Researcher: The target is an addiction module antitoxin from Hyphomicrobiales, with this sequence: MDSKLPAVHPGEILREEYLVPFEIDPSQLASTLKVPSEDIDLLIKEATPISAELALKLAKYFRTSPEFWMHMQASYDLKTQAAAMKAELDKIPEIEAA

The starting binder is an antibody Fv: VH: QVQLQESGPGLVKPSETLSLTCTVSGFSVSDDNLHWVRQAPGKGLEWLGVIRPTGKTFYNTPFTSRLTISVDTSKNQFSLKLSSVTAADTAVYYCARQDFSFDVHWGQGTLVTVSS VL: EIVLTQSPDFQSVTPKEKVTITCRASQSTFFLLHWYQQKPDQSPKLLIKHYNTLVSGIPSRFSGSGSGTDFTLTINSLEAEDAATYYCQQSYRMRYTFGQGTKLEIK

Modelled complex:
Amino acid sequence: MDSKLPAVHPGEILREEYLVPFEIDPSQLASTLKVPSEDIDLLIKEATPISAELALKLAKYFRTSPEFWMHMQASYDLKTQAAAMKAELDKIPEIEAA
Amino acid sequence: QVQLQESGPGLVKPSETLSLTCTVSGFSVSDDNLHWVRQAPGKGLEWLGVIRPTGKTFYNTPFTSRLTISVDTSKNQFSLKLSSVTAADTAVYYCARQDFSFDVHWGQGTLVTVSS
Amino acid sequence: EIVLTQSPDFQSVTPKEKVTITCRASQSTFFLLHWYQQKPDQSPKLLIKHYNTLVSGIPSRFSGSGSGTDFTLTINSLEAEDAATYYCQQSYRMRYTFGQGTKLEIK
């Protein structure tokens, strides 16, 4: 029915693929990564974008690429913004070939 | 060394319950995501379900009414029960372990044949 | 449910060639796409995780790329030992699915 999935925030992936299944405490993760605990808390609540600094630290710790986190953030931003501004985008003409 | 080994009956009669055990070493069954995957002869891989370290289970939609995955921490084992089997359930059954970094280790697989 | 469709189903290849296998998802997998190798009578072996991350111990001739719904496994200089069936797999929201497989044979 719904062929359009909602945008997936990097915070959902951190929470649901890493923290919840493996019982990793967010405050302990923040301590291990040497970042403010608020940064992890806001990220897993999907309230802030992931920064490049945090993406690098998560990639090191969880043995992912940093691109995994940053591309996920970029995809989320584009999907949510495209939905929010569809009518505005529809008014922008395509450039004509020379 | 992470190792997984499936065990159980190789032959199960239709309508009965298929029961398999995965015995593991090199990790605790309470630490990782634990999967069952099957492969019918000459066919592709089919994910059956997972049990998380928390004990929460997720089953592939066609199996939600027939499949149970459970853990025995004292024996360092996890198990699969698939009820009401038919010939379509004939397959090689694999157990697999997936850790926090998404490294996946597989058992060698065991063939289960459903036949009268 | 996310359906993964691989292409080709089968490919006969010569050593040293560059080989590509594609995996198309019916919906975005959000980069939670993985690649496995399975040789006859063996268990699957994880090659690439999270679309582009090479698993430790896997030869560097294997690489993964893609975005959105379209993903590619590349073998840059095929070795004879790479004859196998390859599967893509997605892991989004614990609704894991596998592609149908791509069999590579050596000429």

Where do they meet?

Modeller: Every structure and binding change here is computed, not measured. H: and L: mark heavy- and light-chain residues, target residues have no prefix, and numbering is sequential along each chain.

The heavy chain covers Pro21, Phe22, Glu23, Phe62 and Arg63. The light chain lies over a hydrophobic surface formed by Leu5, Val8, Ile13, Phe68 and Met72, with polar contacts that include Glu12, Tyr18, Ser65 and His71.

Researcher: Will L:Gln27→Leu with L:Tyr92→Ala let the binder engage the target more strongly?

Modeller: No, less strongly than the start, the prediction says. L:Gln27 in CDR-L1 rests against Leu5, and L:Tyr92 in CDR-L3 against Val8. The mutant cannot be placed reliably on the target. Losing the tyrosine ring may uncover Val8, but either mutation could be responsible.

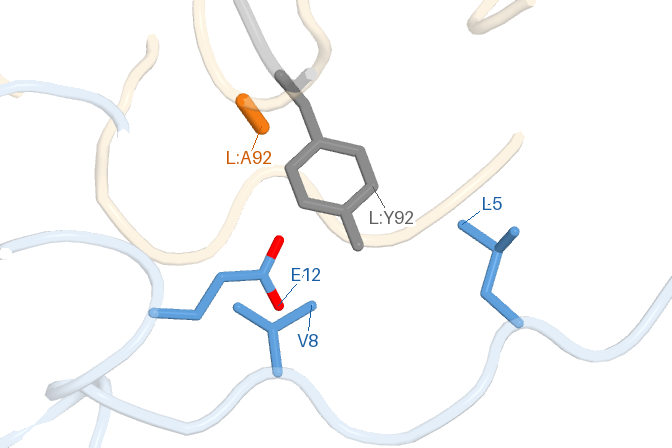
L:Tyr92→Ala overlaid on the earlier pose near Leu5, Val8 and Glu12, with the old side chain gray, the new one orange and target residues blue. In every panel, a dashed line is a polar contact in that particular model; only those that persist from model to model count as bonds in the text.

Researcher: Tell me what L:Phe30→Ile does to affinity for the target.

Modeller: It raises predicted affinity, and this mutant becomes the running best. In CDR-L1, phenylalanine contacts Leu5 and Val8, whereas isoleucine contacts Val8 and Met72. A compact, branched side chain seems to fit this hydrophobic patch better, even though framework residue L:Lys49 loses its hydrogen bond to the Arg63 backbone.

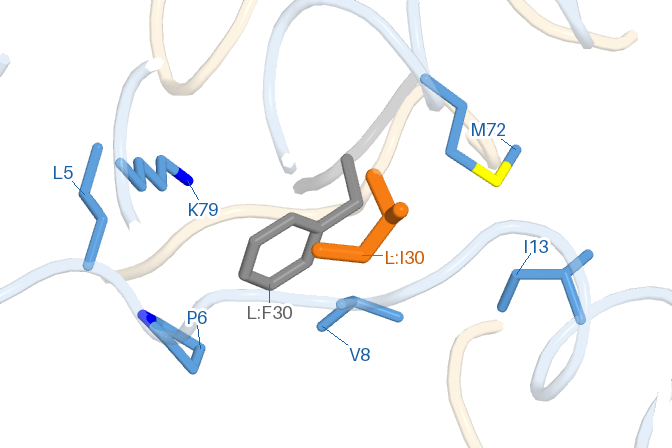
L:Phe30→Ile, with Leu5, Val8, Ile13 and Met72 of the target.

Researcher: Does H:Ser101→Asp make this a better binder?

Modeller: No, it is predicted to be a far worse one. H:Ser101 in CDR-H3 lies against Arg63 and hydrogen-bonds to it, while the mutant has no dependable pose. An acid beside arginine sounds attractive, but H:Asp99 and H:Asp103 are already nearby, so the loop may become crowded with negative charge.

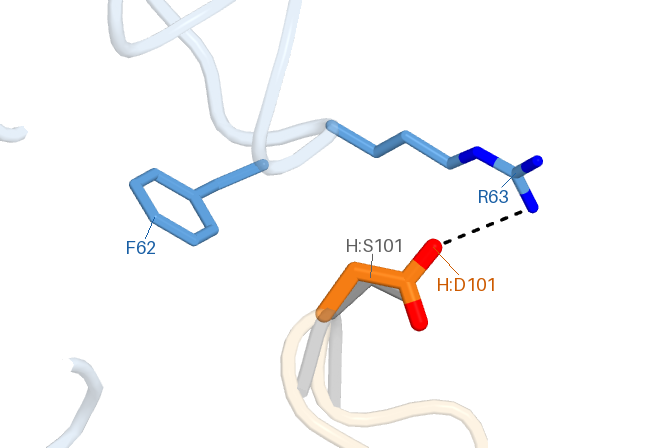
H:Ser101→Asp beside the target's Phe62 and Arg63.

Researcher: True or false: relative to the running best, L:Ile30→Trp would favor binding.

Modeller: False; it is expected to disfavor binding. Isoleucine fits against Val8 and Met72, and with tryptophan the binding geometry becomes uncertain. The indole is probably too bulky for this spot, however hydrophobic its surroundings.

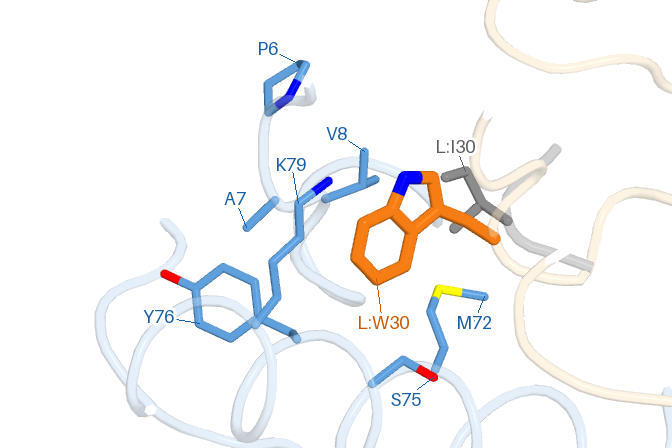
L:Ile30→Trp among target residues Val8, Met72, Ser75 and Tyr76.

Researcher: Will L:Tyr92→Phe with L:Arg93→Phe give stronger engagement?

Modeller: No, far weaker, as modelled. In the running best, L:Tyr92 touches Val8 and Ile13 and hydrogen-bonds to Glu12. L:Arg93 forms a salt bridge with Glu12, and its backbone bonds to Glu17. No trustworthy pose emerges for the mutant. Phenylalanines offer neither hydroxyl nor charge, which plausibly leaves Glu12 without partners.

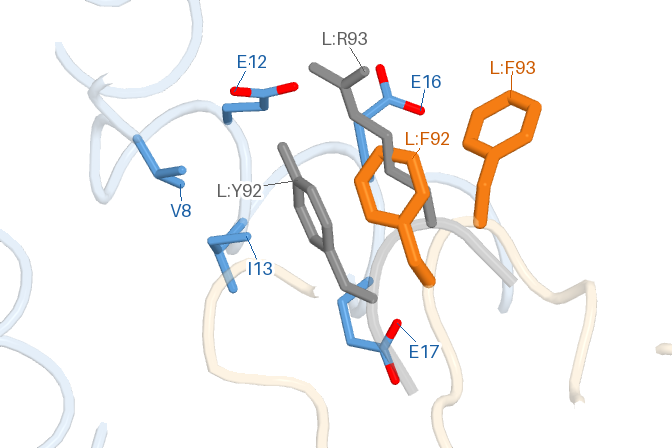
L:Tyr92→Phe and L:Arg93→Phe, with the target's Val8, Glu12, Ile13 and Glu17.

Researcher: What does H:Asp103→Leu do to affinity?

Modeller: It lowers computed affinity sharply. This CDR-H3 aspartate makes a salt bridge with Arg63, and the leucine mutant's placement is unresolved. A purely hydrophobic side chain may be unwelcome beside the charged guanidinium group.

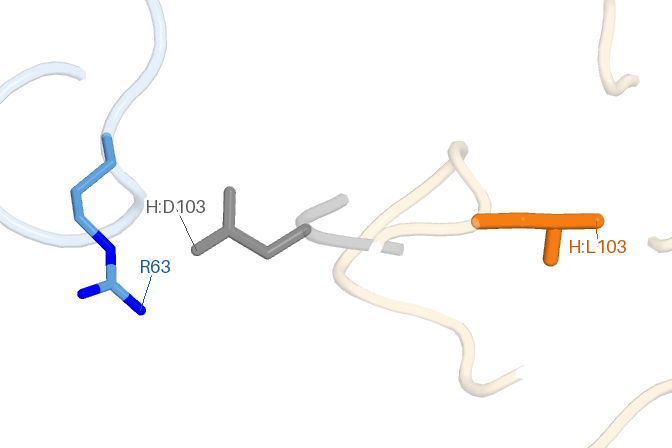
H:Asp103→Leu overlaid on the earlier pose, beside the target's Arg63.

Researcher: Does H:Asp103→Asn make the binder better?

Modeller: No, worse, by the prediction. Asparagine keeps aspartate's shape and stays polar, but the salt bridge gives way to a glancing contact with Arg63. No new contact appears to compensate.

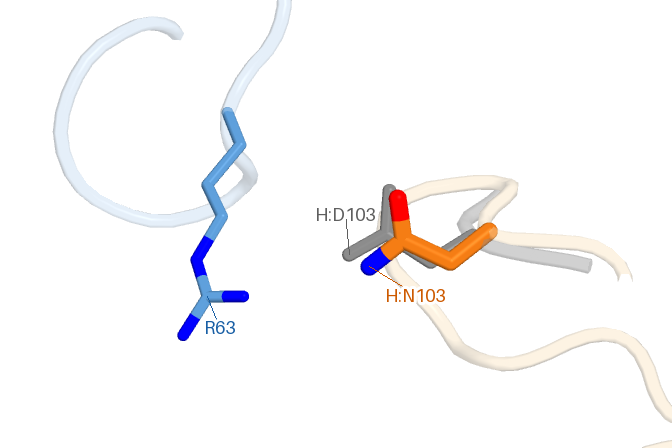
H:Asp103→Asn next to Arg63 of the target.

Researcher: True or false: L:Gln27→Phe would favor binding.

Modeller: False; predicted binding is about the same, so glutamine stays. It only grazes Leu5 in the running best, while phenylalanine settles against it. Leu5 lies in a loop near the target's N-terminus, where extra packing may be worth little.

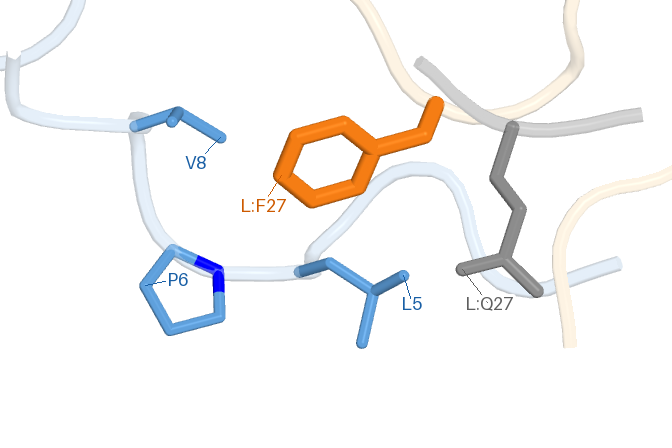
L:Gln27→Phe near the target's Leu5, Pro6 and Val8.

Researcher: Will L:Tyr92→His let the binder hold the target more strongly?

Modeller: No, less strongly, in the prediction. The mutant's pose is too uncertain to read contacts from. Histidine can form hydrogen bonds, but it is shorter and less hydrophobic, so it may fail to reach Glu12 while covering Val8 and Ile13 as tyrosine does.

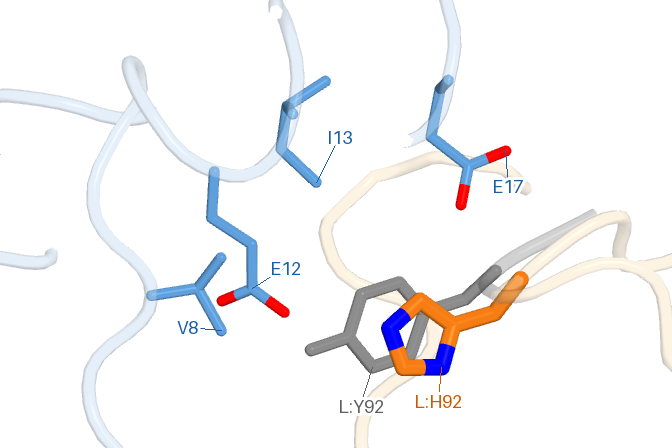
L:Tyr92→His with target residues Val8, Glu12, Ile13 and Glu17.

Researcher: Tell me what H:Asp103→Thr does to affinity.

Modeller: It leaves modelled affinity about unchanged, and aspartate is kept. Threonine gives up the salt bridge and has no steady target contact, but L:Lys49 regains its hydrogen bond to the Arg63 backbone. That may offset the loss, so the charge at H:103 does not look indispensable.

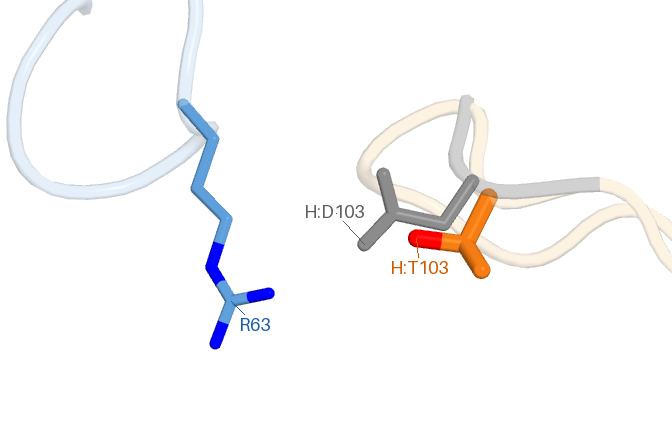
H:Asp103→Thr and the target's Arg63.

Researcher: Does L:Ile30→Arg make a better binder?

Modeller: No, a worse one is predicted. Arginine keeps Val8 but trades Met72 for Ile13. Its neighbors also lose contacts: L:Phe31 with Phe68 and His71, and L:Leu32 with Ile13. The long, charged side chain seems to disturb the hydrophobic packing of CDR-L1.

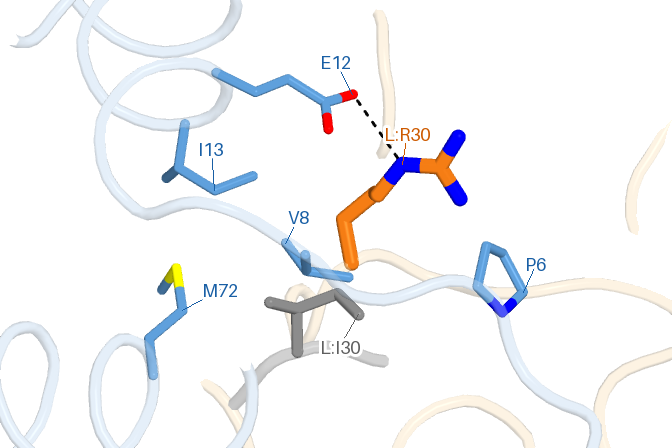
L:Ile30→Arg amid the target's Val8, Glu12, Ile13 and Met72.

Researcher: True or false: H:Thr54→Gln with L:Tyr92→Val would favor binding.

Modeller: False; the pair is computed to disfavor it. In CDR-H2, threonine's contact with Glu23 is replaced by glutamine lying against Phe22 and hydrogen-bonding to the Pro21 and Phe22 backbones. Valine loses tyrosine's contacts and merely brushes Glu17. The binder shifts, the H:Asp103 salt bridge breaks, and L:Phe31 leaves Phe68 and His71. Losing tyrosine would fit the other L:92 results as a cause, but neither mutation is isolated.

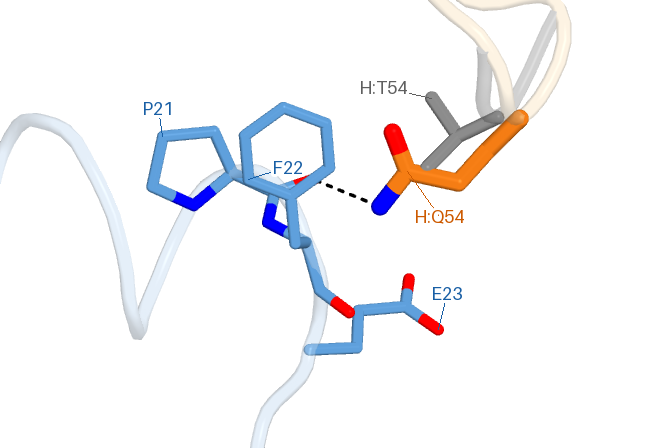
H:Thr54→Gln near the target's Pro21, Phe22 and Glu23, with the old binder overlaid on the new pose.

Researcher: Will L:Asn52→Arg let the binder engage more strongly?

Modeller: No, far less strongly, according to the prediction. L:Asn52 in CDR-L2 hydrogen-bonds to Ser65, and no convincing arrangement is found with arginine. It is probably too long to reproduce that close polar contact, even with Glu67 nearby.

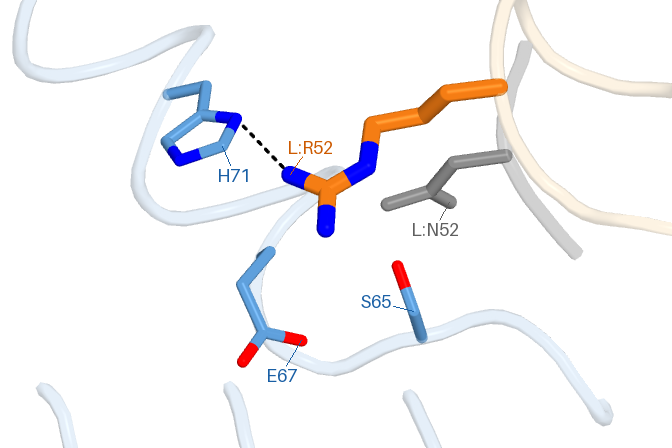
L:Asn52→Arg with Ser65, Glu67 and His71 of the target.

Researcher: Tell me what H:Pro53→Leu with L:Ile30→Met does to affinity.

Modeller: It lowers predicted affinity. In CDR-H2, leucine retains proline's contacts with Pro21 and Phe22 and adds Glu23, while methionine keeps Val8 but loses Met72. That loss, or the greater flexibility of both replacements, could be the cost; their shares are unknown.

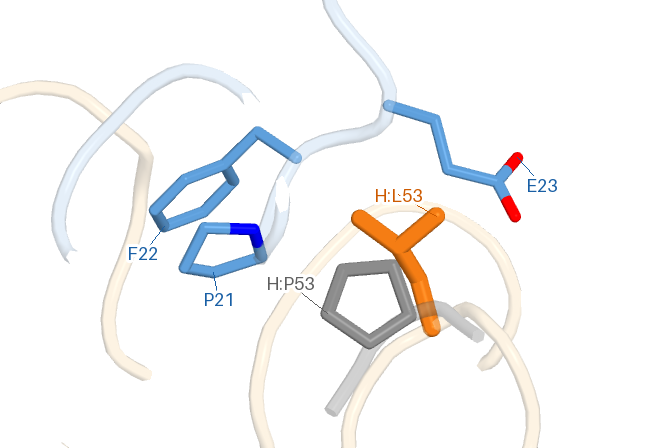
H:Pro53→Leu beside target residues Pro21, Phe22 and Glu23.

Researcher: Do H:Asp99→Lys and L:Ser28→Ile together make this binder better?

Modeller: No, it is essentially no different as modelled, and neither is carried forward. In CDR-H3, aspartate skims Phe22 and Arg63, and lysine only Phe22. In CDR-L1, isoleucine adds Pro6 to serine's contact with Leu5. Elsewhere, H:Phe100 gains Tyr18 and H:Ser101 swaps packing against Arg63 for a bond to its backbone, while H:Asp103 loses its salt bridge and L:Leu32 leaves Ile13. Gains and losses may cancel.

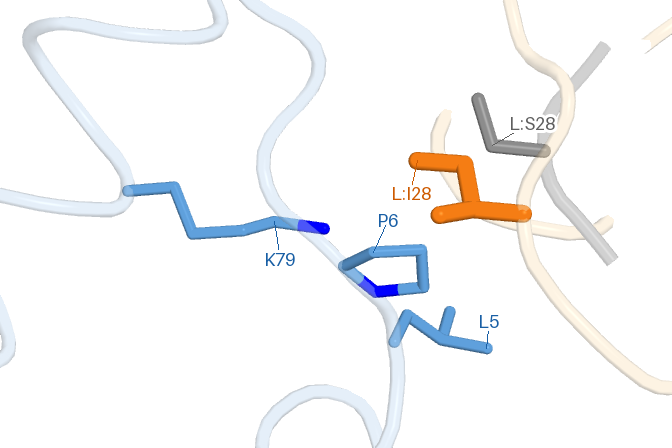
L:Ser28→Ile near the target's Leu5, Pro6 and Lys79.

Researcher: True or false: H:Phe100→Ser would favor binding.

Modeller: True, by the prediction, and it joins L:Phe30→Ile in the running best. This CDR-H3 phenylalanine contacts Phe22 and Phe62. Serine keeps only Phe22, but neighboring H:Ser101 gains a hydrogen bond to the Phe62 backbone. Removing the ring may let the loop approach the target's main chain more closely.

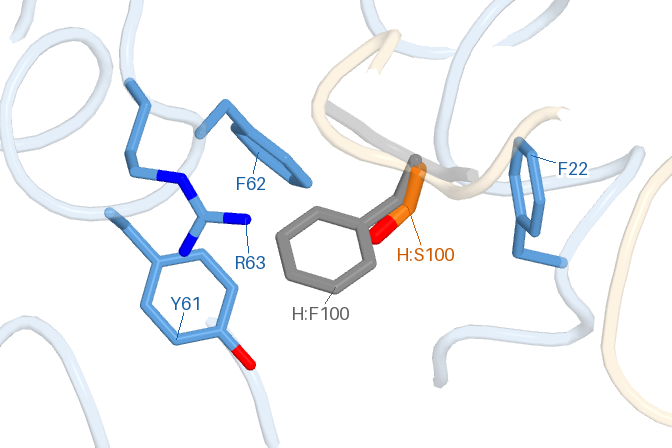
H:Phe100→Ser with the target's Phe22, Tyr61, Phe62 and Arg63.

Researcher: Will L:Thr53→Glu strengthen engagement?

Modeller: No, it is expected to weaken it. In CDR-L2, glutamate preserves threonine's hydrogen bond to the Ser65 backbone, bonds to that serine's side chain too, and lies against Thr64 and Ser65. H:Asp99 gains a salt bridge with Arg63, and L:Lys49 no longer sits close to that like charge. However, L:Asn52 loses its bond to Ser65 and L:Tyr51 leaves Phe68. Those losses, or the cost of partly burying a charge, may outweigh the gains, though the contacts alone don't settle it.

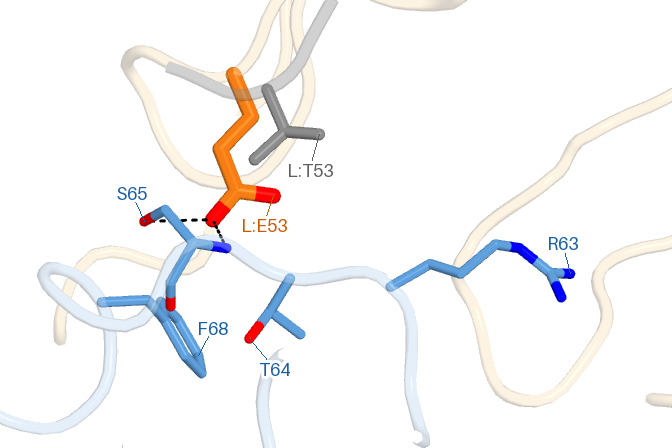
L:Thr53→Glu alongside target residues Arg63, Thr64, Ser65 and Phe68.

Researcher: Tell me what L:Ile30→His with L:Met94→Gln does to affinity.

Modeller: It raises computed affinity, and both enter the running best. Isoleucine by now touches Val8 and Ile13, and histidine keeps only Val8. In CDR-L3, methionine hardly reaches Glu17, whereas glutamine hydrogen-bonds to the Glu16 backbone. H:Arg52 loses its own bond to that backbone and H:Pro53 leaves Pro21, but H:Asp99 gains a salt bridge with Arg63. The new polar contacts may explain the improvement, though neither mutation can be credited alone.

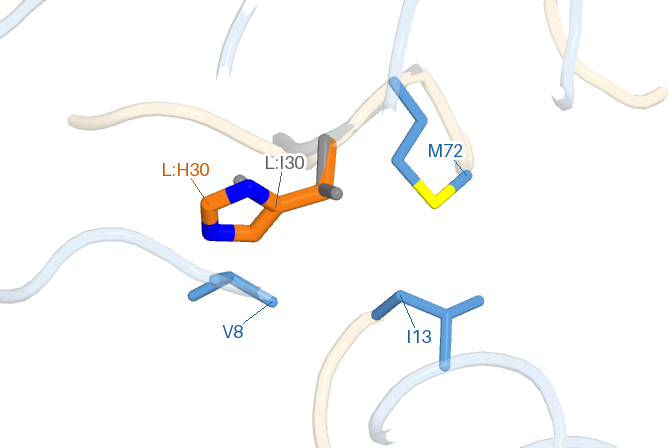
L:Ile30→His with the target's Val8, Ile13 and Met72.

Researcher: Which design is best overall?

Modeller: The one carrying H:Phe100→Ser, L:Phe30→His and L:Met94→Gln relative to the start. It is predicted to bind far better than the starting design, and its interface is modelled with confidence. Its sequence is: VH: QVQLQESGPGLVKPSETLSLTCTVSGFSVSDDNLHWVRQAPGKGLEWLGVIRPTGKTFYNTPFTSRLTISVDTSKNQFSLKLSSVTAADTAVYYCARQDSSFDVHWGQGTLVTVSS VL: EIVLTQSPDFQSVTPKEKVTITCRASQSTHFLLHWYQQKPDQSPKLLIKHYNTLVSGIPSRFSGSGSGTDFTLTINSLEAEDAATYYCQQSYRQRYTFGQGTKLEIK

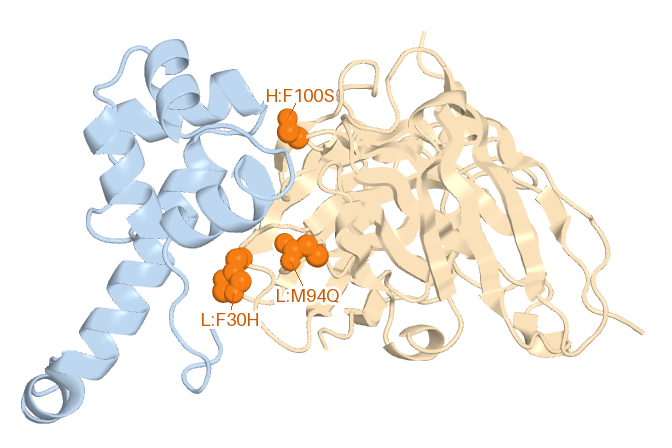
The whole final complex, with the target pale blue, the binder pale orange and side chains that differ from the start as orange spheres.

Researcher: What does this target want from a binder?

Modeller: On the light chain, the predictions favor hydrophobic packing flanked by well-placed polar groups. L:Phe31 and L:Leu32 cover the surface around Ile13, Phe68 and Met72. Tyrosine at L:92 and arginine at L:93 engage Glu12, while short polar residues at L:52 and L:53 hold Ser65. L:30 does best with a moderately sized side chain against Val8: isoleucine, or histidine when paired with glutamine at L:94.

On the heavy chain, they favor small serines at H:100 and H:101 beside Phe22, Phe62 and Arg63. H:Asp99 and H:Asp103 pair with Arg63, although threonine is tolerated at H:103.

They disfavor tryptophan or arginine at L:30, replacing L:Tyr92, long charged residues facing Ser65, another acid at H:101, and leucine or asparagine at H:103. Added contacts tend not to improve predicted binding when established ones are lost along the way.